The target is a bacterial cytosolic protein.

Target sequence: MSLFQNIQRFFSTHAETSDRHPSEELKSRYYKAASKEALNAVKEVLEGLDGCKVTSVSEERGEISAEIKKTRKAFVVATVVSIRPFDTAVDFNVSTETFLPTDFGYSRGLVSTLYSELDGKLQESVHSNN

Starting binder sequence: DEFERLFDEIQDLLFRFLERRARRREREESDEEVDELRREVREHFRAVRQLPKLFQRIRRFGPGGDSAPLRRQLLANLRFRQRLLRSYIDDDQ

Computed backbone of the complex, before any changes:
């Protein structure tokens, strides 16, 4: 399998959020929280997931990394970015470890779960999505 | 300008790392070693993929406000990724 085929397979087993993502479930969400509060909430959500272990936290970078060990191994990087004192974006980047050419939406499902749990801990900001 | 240069360097370092690891695994030709390369690629790619989002937020929300915290966070992220990828390239030799 060529390097290009491995790169293509990586994107098929990967889901990440962005402000202008065409899929609503993968659009970045903003919360009425300070960056440290948002980071702690994300950490709690990750620690509450079955089989999930937080492997790194950096307040300076606004970053948390985690590993999920279930029937499929998955990896998560979460980033918090405060654009104003109580307006913080939270982004997720999730990939799965699989020998298959796709994960059949597993990574996207993890993103949806993470945001759903986070919505239970923080109040979402109302934003114009330009 | 410095942020874009650092980001370009990080992308170059990542591609160099991937290319070096791919060449090594082709010589060894085991399915397990190919899977290990794929895992290593994913570890680094996930981290690098978060950087454009910080760039976008500085551009979209920085004007007209105090963007110093955003810029400091971006620089911390860029410097960390640069050092980490250079470390991997040096170790991989």
């Amino acid at each position: 399998m060529s390097l290009f085929q491995n790169i293509q397979r990586f994107f098929s087993t990967h889901a990440e959020t962005s402000d202008r993502h065409p899929s609503e479930e993968l659009k970045s969400r903003y919360y009425k929280a300070a960056s440290k509060e948002a980071l702690n909430a994300v950490k709690e959500v990750l620690e509450g997931l079955d089989g999930c272990k937080v492997t790194s936290v950096s307040e300076e970078r606004g970053e948390i990394s985690a590993e999920i060990k279930k029937t499929r191994k998955a990896f998560v990087v979460a980033t918090v970015v405060s654009i104003r004192p109580f307006d913080t974006a939270v982004d997720f980047n999730v990939s799965t470890e699989t020998f298959l050419p796709t994960d059949f939406g597993y990574s996207r499902g993890l993103v949806s779960t993470l945001y759903s749990e986070l919505d239970g801990k923080l109040q979402e900001s109302v934003h114009s999505n330009n | 300008d410095e942020f874009e240069r650092l980001f370009d360097e990080i992308q170059d370092l990542l591609f160099r790392f991937l290319e070096r690891r791919a060449r090594r695994r082709e010589r060894e030709e085991s399915d397990e070693e190919v899977d290990e390369l794929r895992r290593e690629v994913r570890e680094h790619f996930r981290a690098v993929r978060q950087l454009p989002k910080l760039f976008q937020r500085i551009r979209r929300f920085g004007p007209g406000g105090d963007s110093a915290p955003l810029r400091r966070q971006l620089l911390a992220n860029l410097r960390f990724r640069q050092r980490l990828l250079r470390s991997y390239i040096d170790d991989d030799q």

All structures and binding changes described here are computational predictions, not experimental observations.

The first step, R39Q+N77Y, gives a large predicted loss, so the starting design remains the parent sequence, the best so far and the basis for the next step. Binder R39 only grazes target E97, whereas binder N77 hydrogen-bonds to the backbone of target R61. A bulky tyrosine may not fit there, but the variant cannot be placed reliably on the target, so its contacts are unknown.

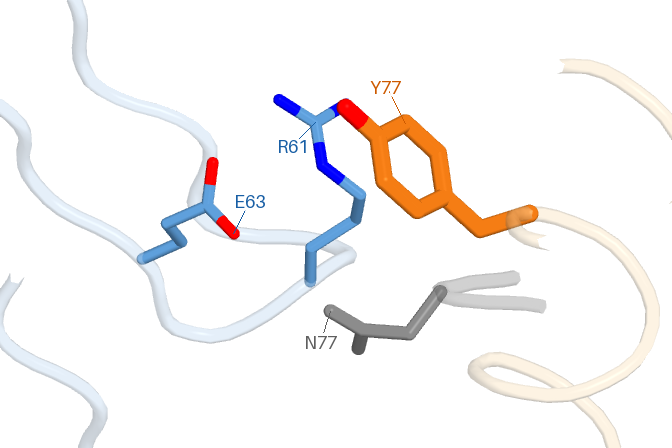
N77Y laid onto the earlier design's pose near target R61 and E63, with the old side chain gray, the new one orange and target residues blue. Dashes in these pictures mark polar contacts in a single prediction; the text counts only contacts that most of the models share.

E19Q+F80M is predicted to bind much more weakly and is discarded. Binder E19 has no persistent contact, while binder F80 rests against target R61. An aromatic ring may suit that arginine better than methionine does, although the model again finds no dependable binding mode.

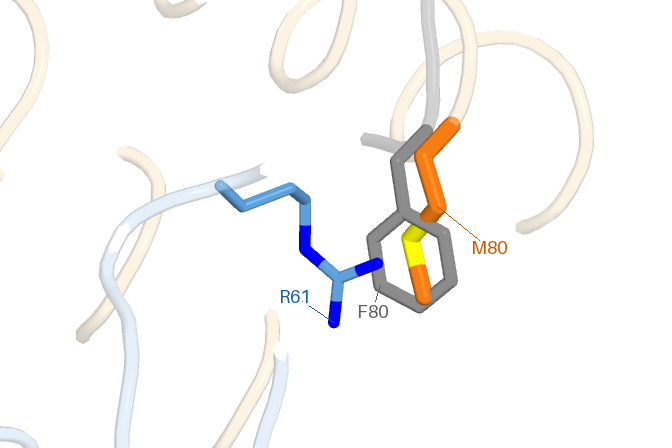
F80M beside target R61.

R46M+R57K is predicted to bind more tightly and becomes the parent sequence. On the binder's second helix, M46 gives up the arginine's hydrogen bond to target S95 but spreads across target F75, V76, V77 and N93 to S95, and its backbone hydrogen-bonds to N93. A flexible, nonpolar chain plausibly suits this partly hydrophobic strand surface. Binder K57 keeps the salt bridges to target D19 and D91 while losing hydrogen bonds to S28 and Y30. Either replacement could account for the gain.

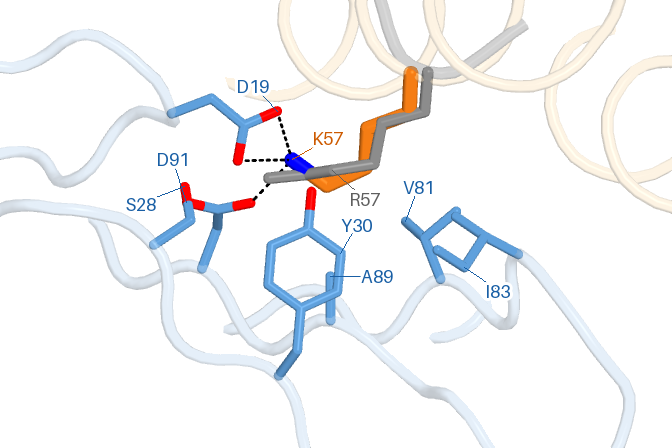
R57K among target D19, S28, Y30 and D91.

R60S+L70Y brings a large predicted loss and is dropped. Binder R60 forms a salt bridge with target D19 and a hydrogen bond to N129, both of which the short, neutral serine loses. Binder Y70 leans on target V81, which leucine only brushes, but the added contact evidently does not rescue the pair.

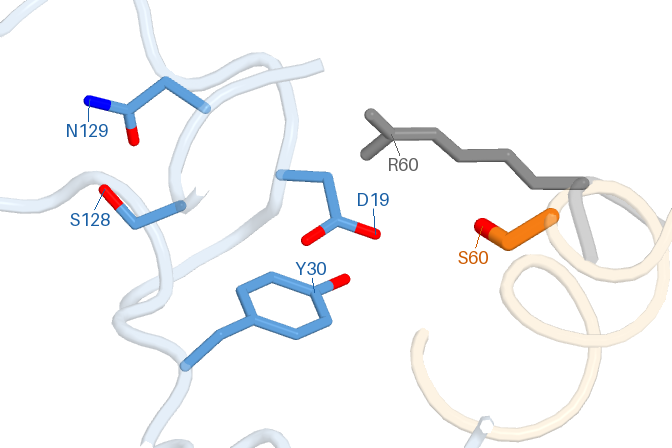
R60S near target D19 and N129.

With Q50N+Q73L, the binder is expected to be much weaker, and the parent sequence stands. Binder N50 still hydrogen-bonds to target T79 but, being shorter, misses V77 and the D91 backbone. Binder L73, on the third helix, touches target R61 and V81 but has no amide to maintain the hydrogen bonds to the R61 and V80 backbones. Both length and polarity may matter here.

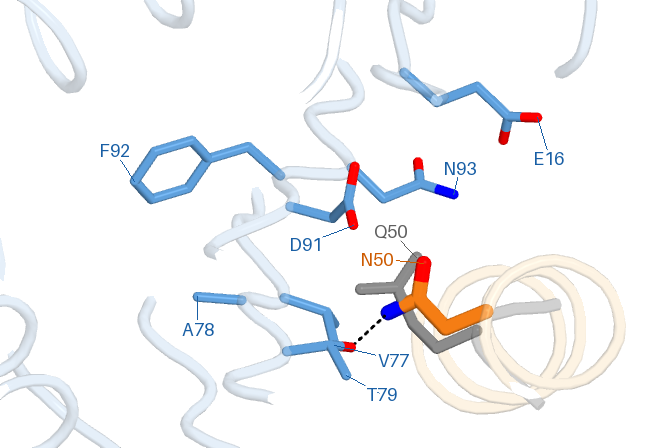
Q50N near target V77, T79 and D91.

K53R+L70D is predicted to be strongly deleterious and is not kept. Although binder R53 retains a positive charge, it loses the lysine's salt bridge with target E16 and hydrogen bond to the T17 backbone. Binder D70 merely skims target S82. The whole binder shifts, loosening contacts with target F10 and V76, so conserving charge need not conserve geometry.

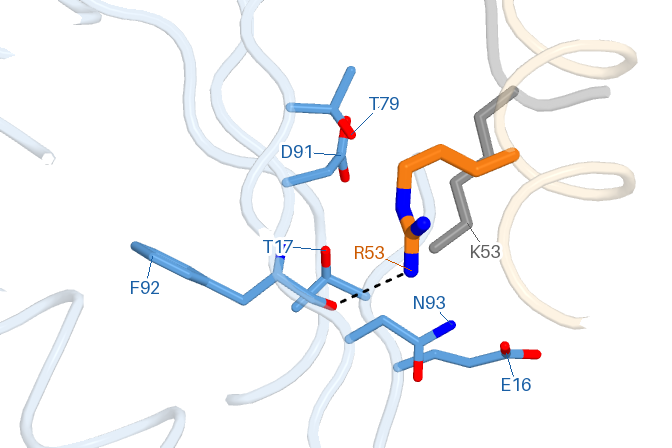
K53R near target E16, T17, D91 and F92.

R42N+E43R yields a predicted gain, and both replacements enter the parent sequence. Binder N42 leaves target F75 and E97, keeps a hydrogen bond to S95 and adds one to H14. Binder R43 lies against target F75, where the glutamate had no lasting contact, and binder M46 now also reaches H14. The neighbors seem to divide the old arginine's work, though neither is tested alone.

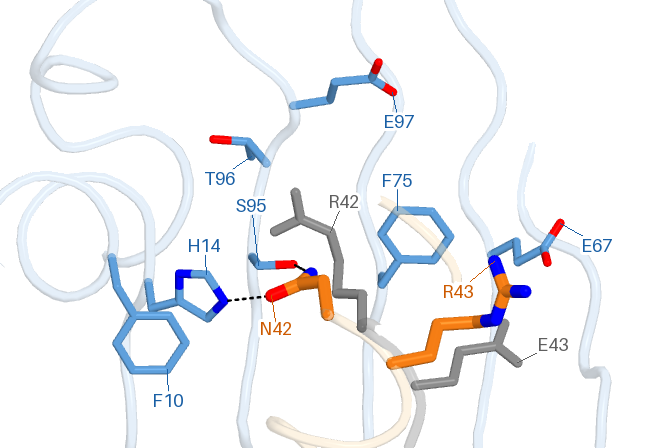
R42N+E43R near target H14, F75, S95 and E97.

I58V+N77D is predicted to bind more weakly and is set aside. Neither residue at binder position 58 engages the target consistently. Binder D77 still touches target R61 but loses the hydrogen bond to its backbone and sits near the like-charged E63. Aspartate lacks asparagine's hydrogen-bond donor, a plausible reason for the loss.

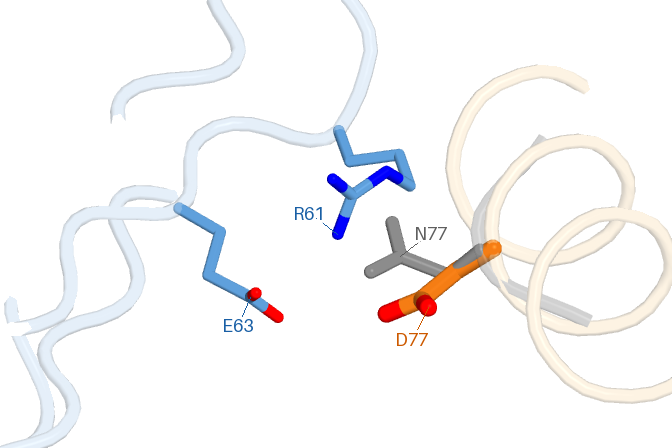
N77D near target R61 and E63.

For Q73R+N77D, the predicted loss is large, leaving the parent sequence unchanged. Binder R73 preserves the hydrogen bonds to the backbones of target R61 and V80, while binder D77 again loses its own. Farther away, binder N42 releases target H14 and S95, and binder R43 leaves F75 and pairs with E67. The local contacts alone do not explain the size of the drop.

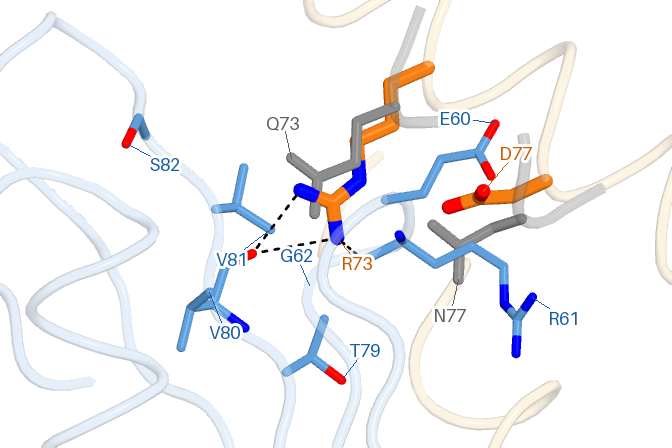
Q73R+N77D near target E60, R61 and V80.

L18F+N77D is expected to be a weaker binder and is not adopted. Binder F18, on the first helix, finds a new contact with target L3. However, binder D77 once more lacks the backbone hydrogen bond and lies near target E63, and binder N42 loses target H14. Any benefit from the ring appears too small to compensate.

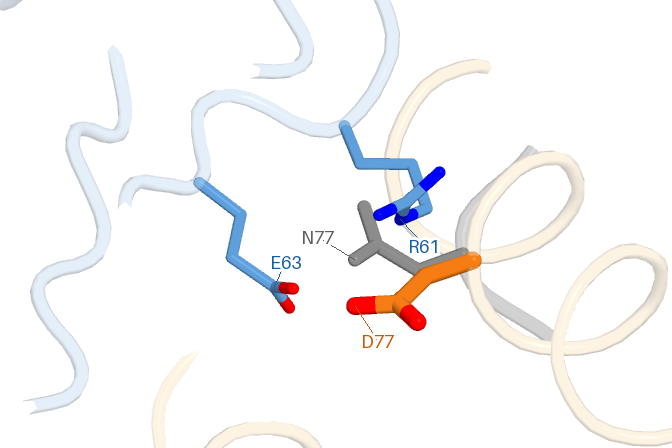
N77D alongside target R61 and E63.

F61Y+N77D is predicted to be deleterious, so the parent sequence stays. Binder Y61 meets target Y30, I83 and H127 just as phenylalanine does. Binder D77 now forms a salt bridge with target R61, yet still lacks the backbone hydrogen bond and remains near E63. The recurring losses with different partners suggest that aspartate is a poor fit here.

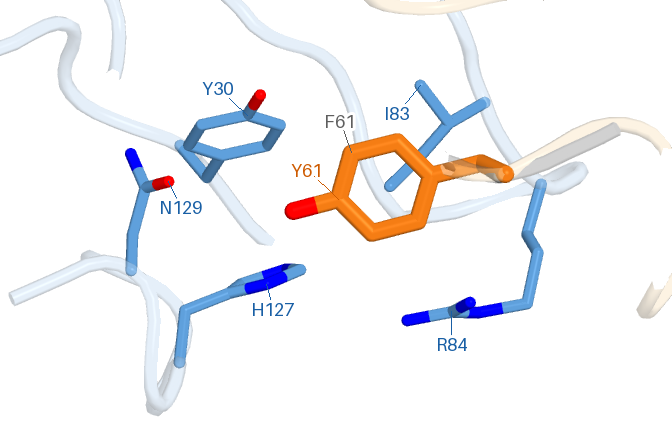
F61Y near target Y30, I83 and H127.

R38N+L70R gives a predicted loss and is left behind. Binder N38 forfeits the salt bridge with target E97. Binder R70 keeps the leucine's contact with target I83, adds V81 and hydrogen-bonds to the S82 and I83 backbones. These additions may fail to offset the lost charge pair, or may carry a cost in immobilizing a long side chain.

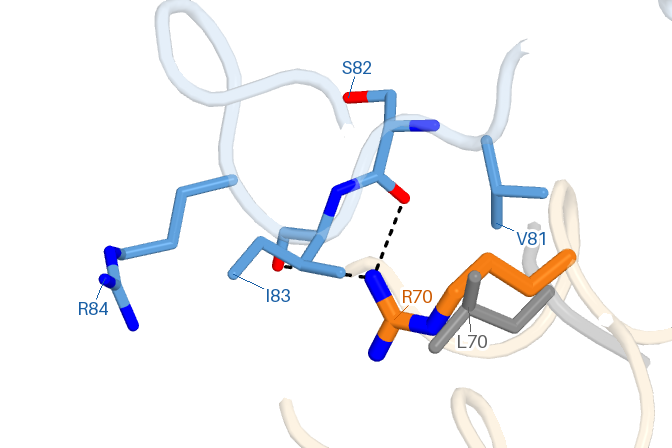
L70R beside target V81, S82 and I83.

R60Q+F80Q is predicted to bind far more weakly and goes no further. Binder Q60 loses the salt bridge with target D19 and the hydrogen bond to the S128 backbone, suggesting that polarity cannot stand in for charge. Binder Q80 still touches target R61, though without an aromatic face. Binder N42 also loses its hydrogen bonds.

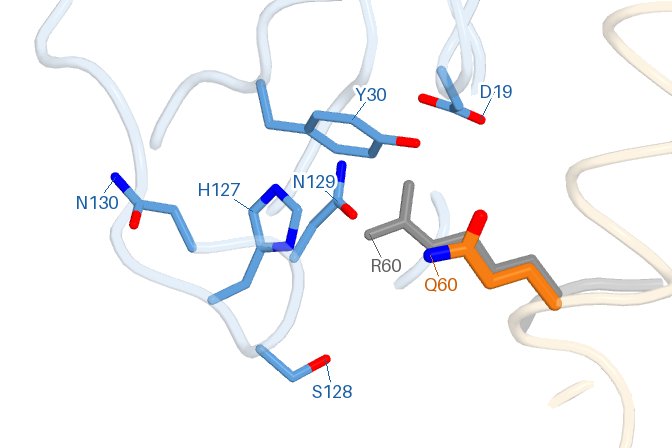
R60Q near target D19 and S128.

M46S+N77Y produces a large predicted loss and is discarded. Serine is probably too small to cover the patch that binder M46 occupies around target H14, F75 and V77, and tyrosine removes the amide that bonds to the target R61 backbone. As in the earlier step with N77Y, no reliable placement emerges to check these ideas against.

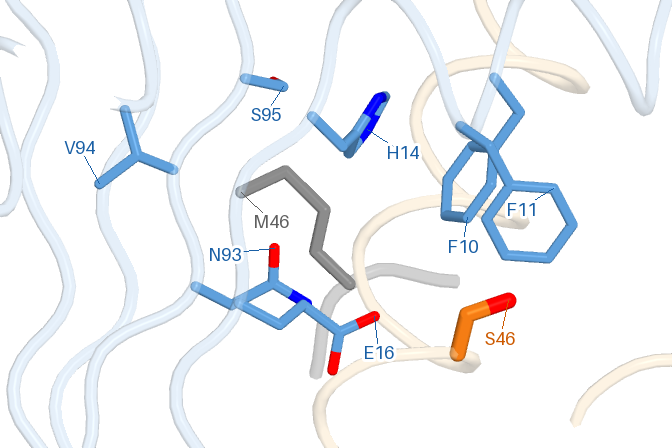
M46S laid onto the earlier design's pose near target H14, N93, V94 and S95.

M46R+Q50G is expected to be a much weaker binder, and the parent sequence is retained. The restored binder R46 engages only target S95, abandoning the methionine's broad footprint, while binder N42 loses its hydrogen bonds to S95 and H14. Binder G50 has no side chain to reach target V77, T79 or D91, and glycine may also destabilize the helix.

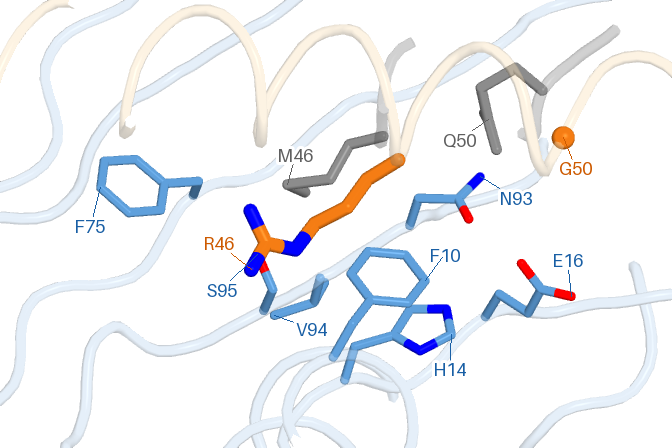
M46R+Q50G near target H14, F75, N93 and S95.

Q50G+F61Y is predicted to be strongly deleterious and is not carried forward. Binder Y61 again keeps its target neighbors, whereas binder G50 loses all persistent contact, and binder M46 loses its backbone hydrogen bond to target N93. The missing glutamine is the likelier cause, although the hydroxyl on tyrosine may contribute.

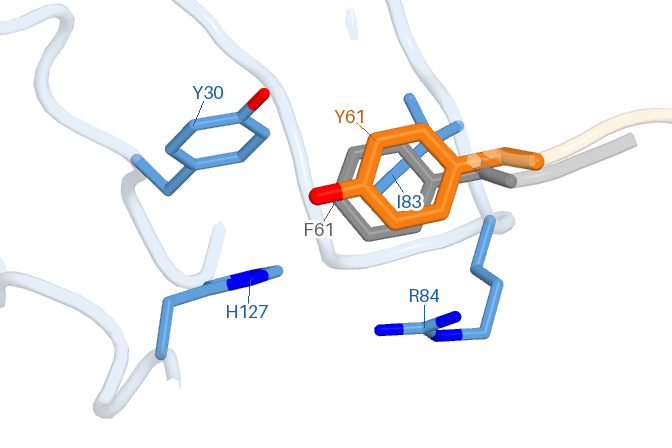
F61Y among target Y30, I83 and H127.

R38V+K53M gives a large predicted loss, and the parent sequence holds. Binder V38 cannot pair with target E97. Binder M53 lies against target T79 and D91 but loses the salt bridge with E16 and the hydrogen bonds to the T17 and F92 backbones. Methionine roughly matches lysine in shape, so the charged tip is probably what this acidic site needs.

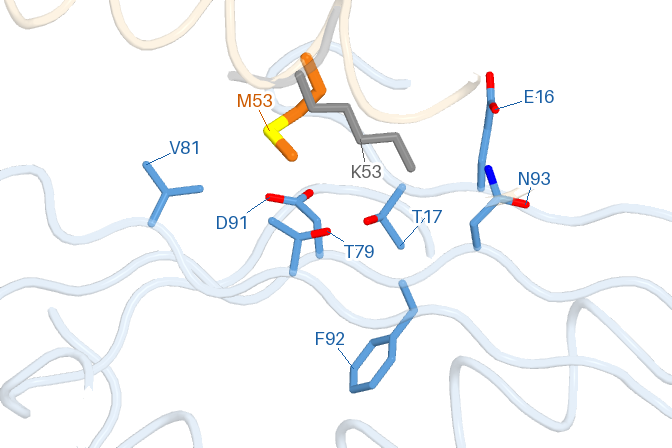
K53M near target E16, T17, T79 and D91.

R60Y+R81D is predicted to bind much more weakly and is dropped. Binder Y60 hydrogen-bonds to target R20 instead of pairing with D19. Binder D81 escapes the like charge of target R61 but gives up the salt bridge with E63 and makes no lasting contact. Removing both favorable charge pairs may outweigh the relief from repulsion.

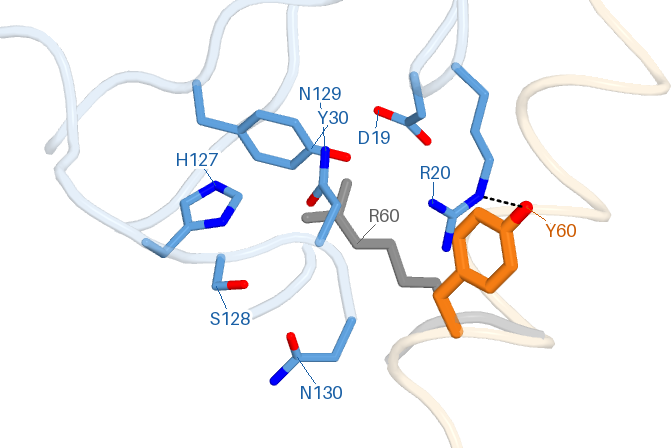
R60Y near target D19 and R20.

M46F+R60T is predicted to be deleterious and is not kept. Binder F46 retains much of the methionine's patch and reaches target F10, but loses V77, V94 and the backbone hydrogen bond to N93. Binder T60 disengages from the target, including D19, and binder N42 loses its hydrogen bonds. The rigid ring may fit less well, but its effect cannot be separated from the lost salt bridge.

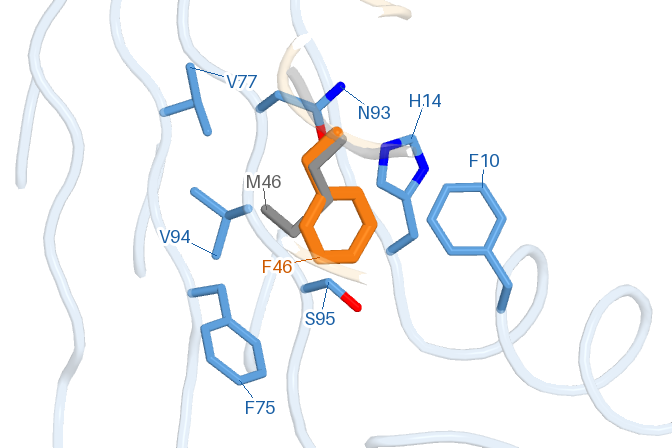
M46F near target F10, H14, F75 and V77.

The best design overall carries R42N+E43R+R46M+R57K and is predicted to bind much more tightly than the starting design, with a confidently modelled interface.

Final binder sequence: DEFERLFDEIQDLLFRFLERRARRREREESDEEVDELRREVNRHFMAVRQLPKLFQKIRRFGPGGDSAPLRRQLLANLRFRQRLLRSYIDDDQ

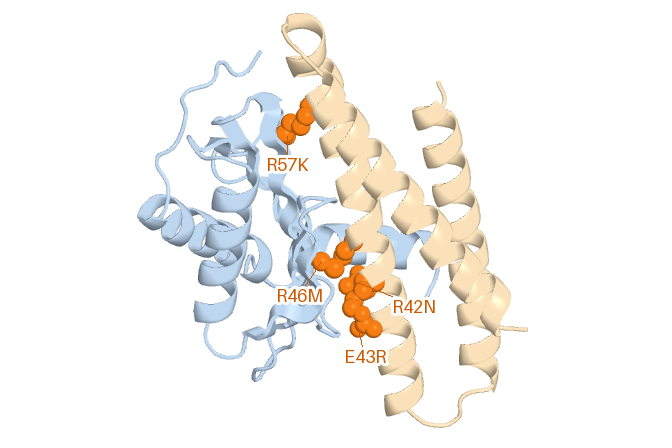
The final complex, with the target pale blue, the binder pale orange and side chains that differ from the start as orange spheres.

The predictions favor a binder whose second helix covers the target's strands with a nonpolar center and well-placed polar groups. Methionine suits binder position 46, over target F75 and V77, supported by asparagine at 42 for target H14 and S95 and arginine at 43 against F75. Glutamine at binder position 50 has the reach for target T79 and the D91 backbone. Binder F45, L54 and F61 supply nonpolar contact with target F10, V81 and the Y30/I83 patch, respectively.

The target's acidic residues appear to call for positive partners: binder R38 for target E97, binder R49 and K53 for target E16, and binder K57 and R60 for target D19, with K57 also reaching D91. On the third helix, the predictions favor amides at binder positions 73 and 77 for the target backbone around R61, phenylalanine at 80 against that arginine, and arginine at 81 for target E63.

They disfavor aspartate or tyrosine at binder position 77, a shorter side chain at 50, arginine or methionine at 53, and removing the charge at 38 or 60. Because every step pairs its replacements, these preferences are inferences, firmest where the same pattern recurs with different partners.